An arginine on a helix of the target, Endolysin, meets both chains of the starting antibody Fv, lying against two aromatic rings and pairing with an aspartate.

Target sequence: MIRVLVIAAAAMLAATPTAHASPVRPDTARVERYVRAHYPEVGTIGTVRSDRLPDHPSGRACDLMVPGWDTPEGKALGDRMADDLLANAGPLGIKYVIWRQEYRTPGGVRRRMANRGNATQNHYNHVHVTTWGDQGTEAL

Starting design: VH: QITLKESGPTLVKPTQTLTLTCTVSGFSLTSNSVHWIRQPPGKALEWLGVIYILGKKKYNAAFMSRLTITKDNSKNQVVLTMNNMDPVDTATYYCARVDRFLYVLDYWGQGTLVTVSS VL: DIQMTQSPSSLSASVGDRVTITCKASQDIRRFLAWYQQKPGKAPKLLIYDGSKRATGVPDRFSGSGYGTDFTFTISSLQPEDIATYFCQQSKTVPFTFGQGTKLEIK

Structures and outcomes here are computed, not measured, so read every binding effect as a prediction. H: and L: mark the antibody's heavy and light chains, target residues have no prefix, and numbering is sequential along each chain. Each round modifies the best design so far and is compared with it.

## Round 1

In CDR-H3, H:F101 lies against Y34, N88, P91, L92 and E138, and H:Y103 against R33, Y34 and A37. What happens to binding with H:F101I + H:Y103D?

Prediction: It likely drops sharply, and the starting design stays. No reliable pose emerges. Losing two rings and putting a charge into a packed site may both contribute.

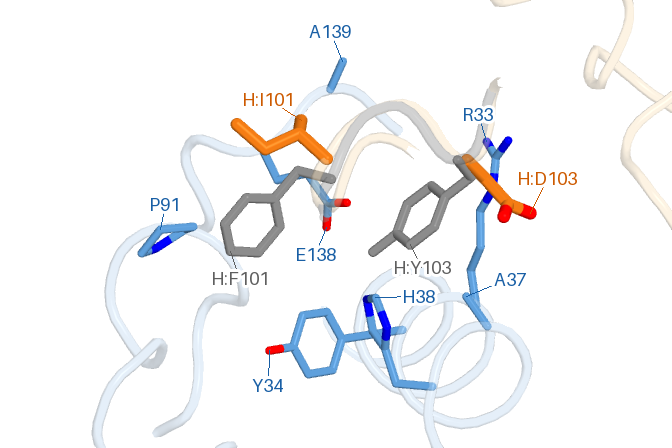
H:F101I + H:Y103D is overlaid on the earlier pose near R33, Y34 and P91, with old side chains gray, new ones orange and target residues blue. Throughout, dashed lines are the polar contacts of just the one model drawn; the text follows the consensus of the predictions, so the two can differ.

## Round 2

H:Y52 in CDR-H2 contacts H38 and P40, while H:F101 covers the patch around Y34, P91 and L92. Is binding preserved, improved or reduced after H:Y52M + H:F101T?

Prediction: Greatly reduced, so neither is kept. The antibody cannot be placed with confidence. Threonine may be too small and polar for that patch, though either replacement could be responsible.

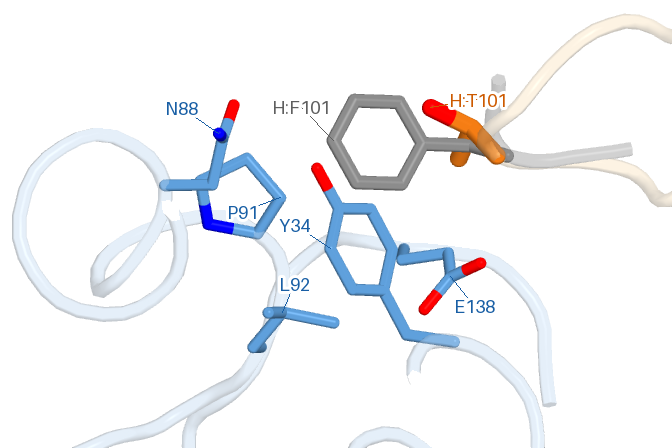
H:F101T is overlaid on the earlier pose near Y34, P91 and L92.

## Round 3

H:Y103 rests on R33, Y34 and A37. L:R31 in CDR-L1 hydrogen-bonds to the L140 backbone and sits near the similarly charged R33. What's the verdict on H:Y103L + L:R31Y?

Prediction: Unfavorable, with much weaker binding, and the start stands. Without a dependable pose, contacts cannot explain the loss or assign it to either replacement.

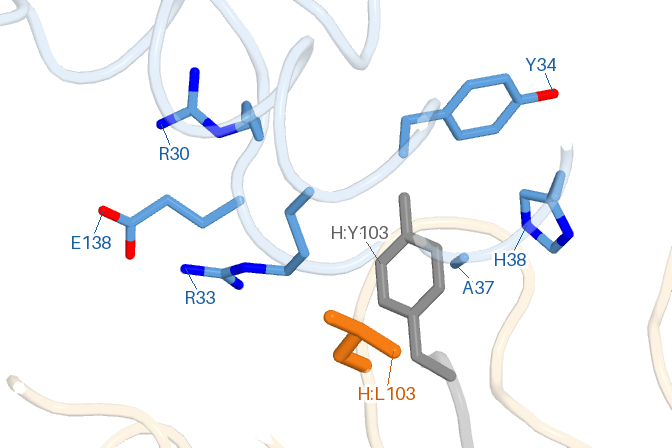
H:Y103L is shown with R33, Y34 and A37.

## Round 4

H:S31 in CDR-H1 only grazes H38. Would H:S31N tighten or loosen the grip?

Prediction: Loosen it, so serine stays. Asparagine makes the same marginal contact, which leaves the decline unexplained.

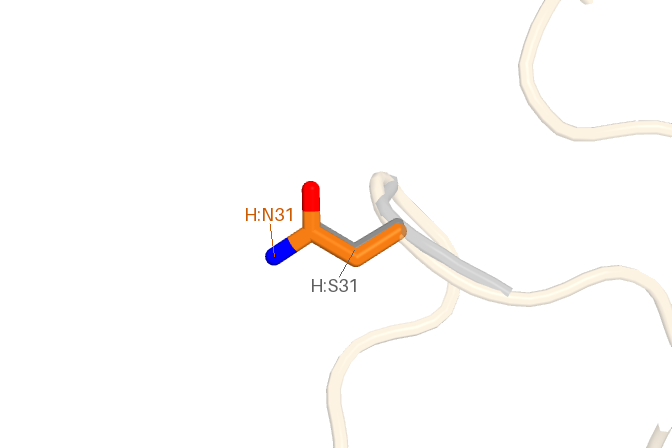
H:S31N is shown in the new pose, with no target residue close enough to draw.

## Round 5

H:L54 in CDR-H2 nestles against Y39 and R80. Is H:L54V an upgrade or a downgrade?

Prediction: A steep downgrade, and leucine remains. No convincing pose is found. The shorter valine probably cannot reach across the tyrosine ring and the arginine side chain.

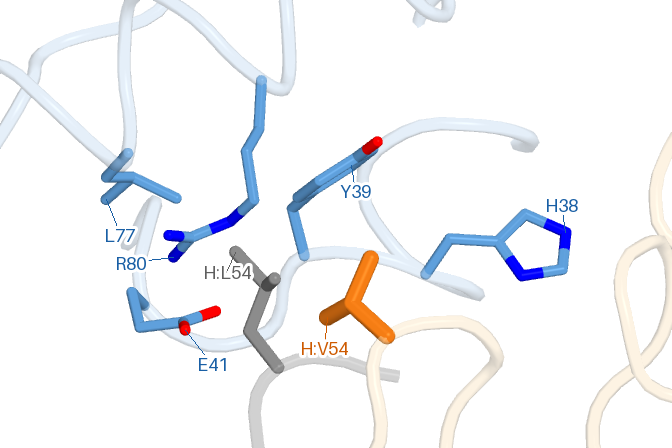
H:L54V appears with H38, Y39 and R80.

## Round 6

H:I53 in CDR-H2 touches Y39, and L:D50 in CDR-L2 forms a salt bridge with R33. Should H:I53Y + L:D50Y go forward in affinity maturation?

Prediction: No; it seems to undermine binding badly. The pose becomes uncertain. Removing the charge that pairs with R33 is a plausible cause, as is crowding by either tyrosine.

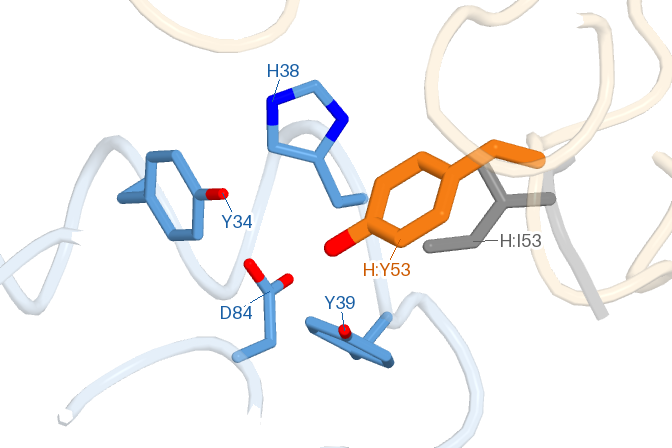
H:I53Y is overlaid on the earlier pose near Y34, H38, Y39 and D84.

## Round 7

H:Y103 and, from CDR-L1, L:F32 both press against R33. What happens to binding with H:Y103W + L:F32Y?

Prediction: It likely falls a long way, leaving the start in place. No trustworthy pose results. Both side chains remain aromatic but grow, which suggests limited room around R33.

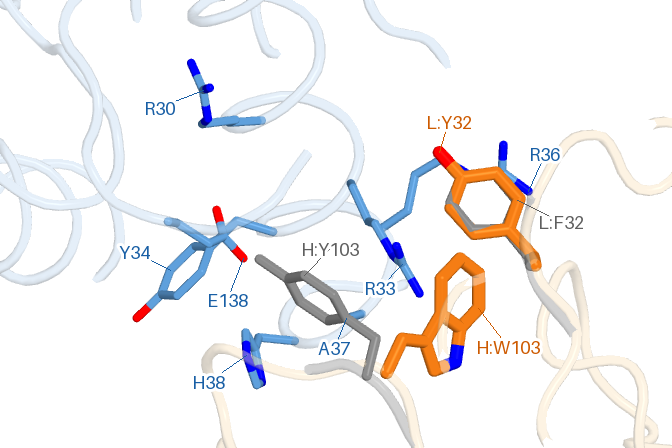
H:Y103W + L:F32Y is overlaid on the earlier pose near R33, Y34, R36 and A37.

## Round 8

L:K92 in CDR-L3 just brushes R36. Is binding preserved, improved or reduced after L:K92Q?

Prediction: Improved, making this the best design so far. Glutamine holds no consistent target contact, so contacts do not explain the gain. Less positive charge near R36 might help in this setting.

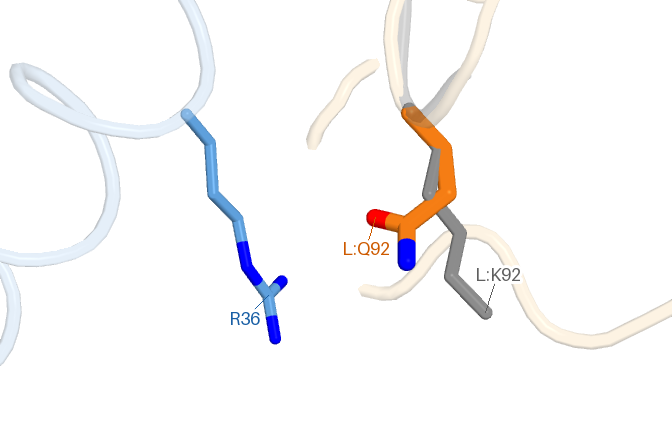
L:K92Q is shown in the new pose beside R36.

## Round 9

H:L54 contacts Y39 and R80. H:R100 in CDR-H3 rests on and hydrogen-bonds to Y34, forms a salt bridge with D84, and bonds to H38 through its own backbone. What's the verdict on H:L54F + H:R100P?

Prediction: Favorable, with stronger binding, and both carry forward. H:F54 keeps the same partners. H:P100 gives up the salt bridge but lies against Y34 and H38, with a backbone-to-backbone hydrogen bond to Y34.

The pose shifts: H:K58 reaches P40, H:F101 trades E138 for L140, H:Y103 trades Y34 for R36, and H:T30 loses its backbone bond to R80. Phenylalanine may cover more surface and proline may stiffen the loop, but their effects cannot be separated.

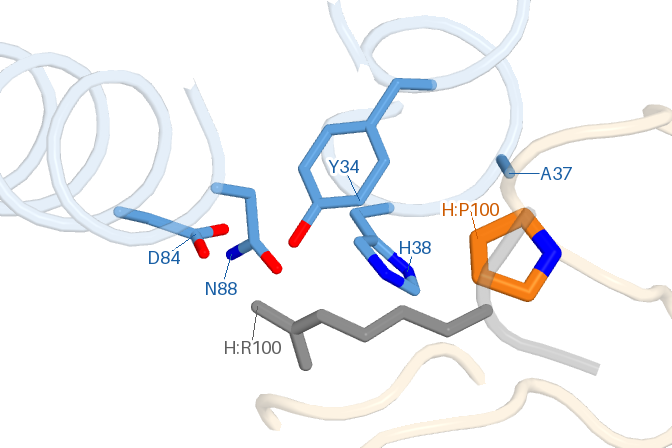
H:R100P appears with Y34, H38 and D84.

## Round 10

H:P100 sits against Y34 and H38, and H:Y103 against R33, R36 and A37. Would H:P100R + H:Y103I tighten or loosen the grip?

Prediction: Loosen it greatly, so neither is kept. Arginine regains its earlier contacts, including the D84 salt bridge. H:I103 touches R33 and A37 and bonds to R33 through its backbone, but misses R36. The pose moves, and L:Q92 loses a backbone hydrogen bond to R36 present in the best design so far. Losing proline's rigidity or the hold on R36 may outweigh the restored bridge.

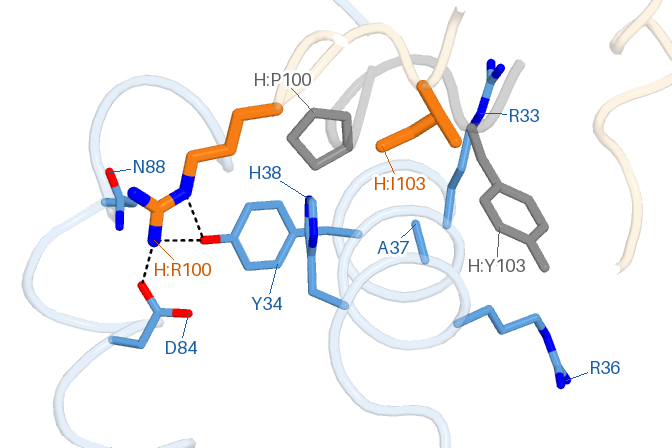
H:P100R + H:Y103I is shown with R33, Y34, R36 and D84.

## Round 11

H:V98 in CDR-H3 scarcely reaches A37, while the L:Q92 backbone bonds to R36. Is H:V98L + L:Q92K an upgrade or a downgrade?

Prediction: An upgrade, and both are kept. H:L98 settles against A37, and L:K92 retains the backbone bond. Elsewhere, L:K53 approaches the similarly charged R33 and H:K58 leaves P40. Leucine's longer reach is a plausible explanation, though it is not tested alone.

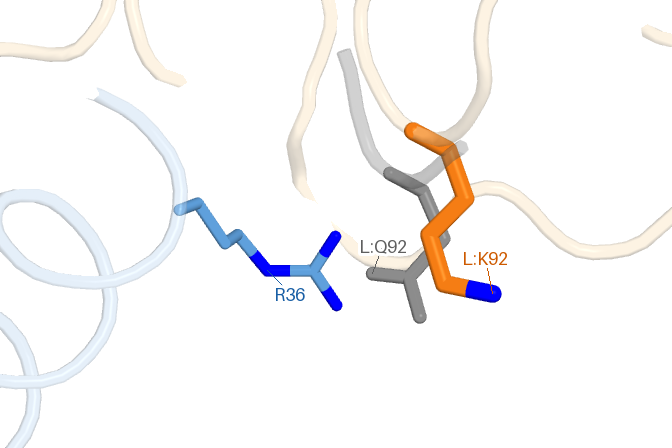
L:Q92K appears beside R36.

## Round 12

H:Y103 lies along R33, R36 and A37. Should H:Y103L go forward in affinity maturation?

Prediction: Yes; it seems to boost binding and is adopted. Leucine keeps all three contacts, L:R31 gains a salt bridge with E32, and L:K92 loses its bond to R36. Leucine may fit this helix more snugly than bulkier rings or the differently branched isoleucine. The loss in round 3 therefore probably reflects L:R31Y or the earlier surroundings.

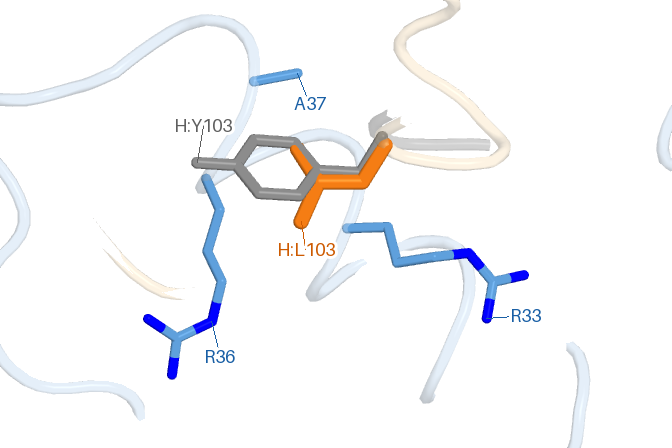
H:Y103L is shown with R33, R36 and A37.

## Round 13

H:L98 rests on A37. What happens to binding with H:L98G?

Prediction: It likely plunges, so leucine stays. The model yields no reliable pose. Glycine probably leaves a gap over A37 and makes the loop more flexible.

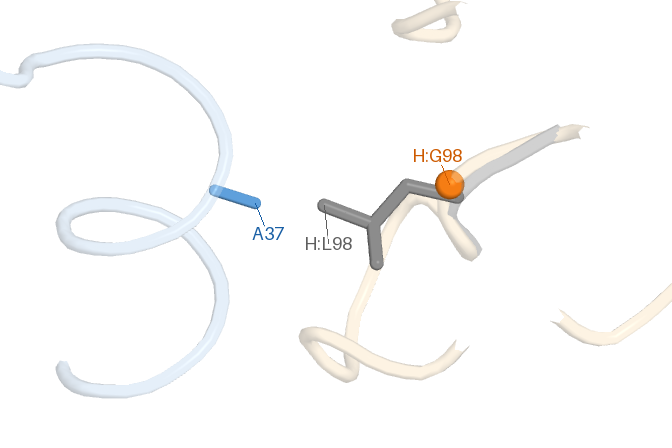
H:L98G is overlaid on the earlier pose beside A37.

## Round 14

L:R30 in CDR-L1 forms a salt bridge with E32 but sits near the positive R36. Is binding preserved, improved or reduced after L:R30Y?

Prediction: Sharply reduced, and arginine remains. Tyrosine only skims H20, L:Y67 comes against H20, and H:S31 loses a backbone bond to H38. The E32 bridge seems to be worth more than relief from repulsion by R36.

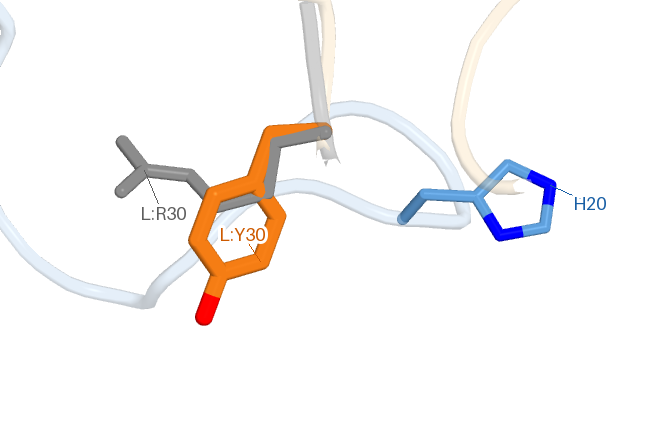
L:R30Y is shown in the new pose beside H20.

## What the target favors

The overall best design comes from round 12 and is predicted to bind far better than the start, with a confidently modeled interface. It carries H:L54F + H:V98L + H:R100P + H:Y103L.

Final design: VH: QITLKESGPTLVKPTQTLTLTCTVSGFSLTSNSVHWIRQPPGKALEWLGVIYIFGKKKYNAAFMSRLTITKDNSKNQVVLTMNNMDPVDTATYYCARLDPFLLVLDYWGQGTLVTVSS VL: DIQMTQSPSSLSASVGDRVTITCKASQDIRRFLAWYQQKPGKAPKLLIYDGSKRATGVPDRFSGSGYGTDFTFTISSLQPEDIATYFCQQSKTVPFTFGQGTKLEIK

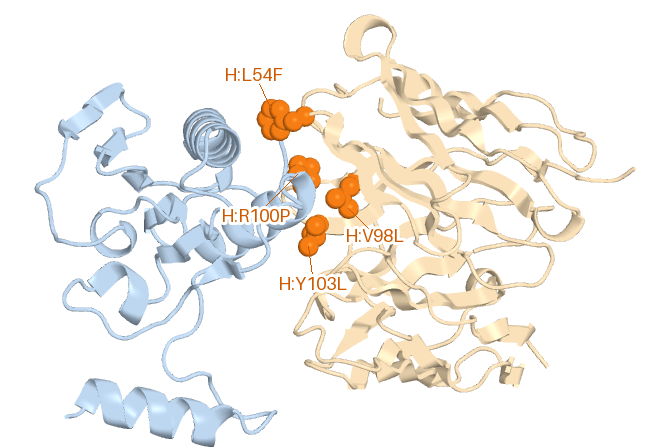
The final complex shows the target in pale blue, the binder in pale orange and side chains that differ from the start as orange spheres.

The predictions favor close nonpolar packing by CDR-H3 along the helix from R33 to H38: leucines at H:98 and H:103, proline at H:100, and H:F101 extending to P91 and L92. In CDR-H2, they favor H:Y52 over H38 and P40 and a large hydrophobic residue at H:54 against Y39 and R80, although H:F54 and H:P100 are supported only as a pair. The light chain supplies complementary charges, with L:R30 and L:R31 meeting E32, L:D50 meeting R33, and L:K53 meeting E138.

The predictions argue against shrinking H:54 or H:98, putting asparagine at H:31, or trading the L:R30 salt bridge for a ring. Less certainly, because the replacements come in pairs, they also disfavor removing the H:F101 ring, losing the L:D50 charge, or adding bulk around R33.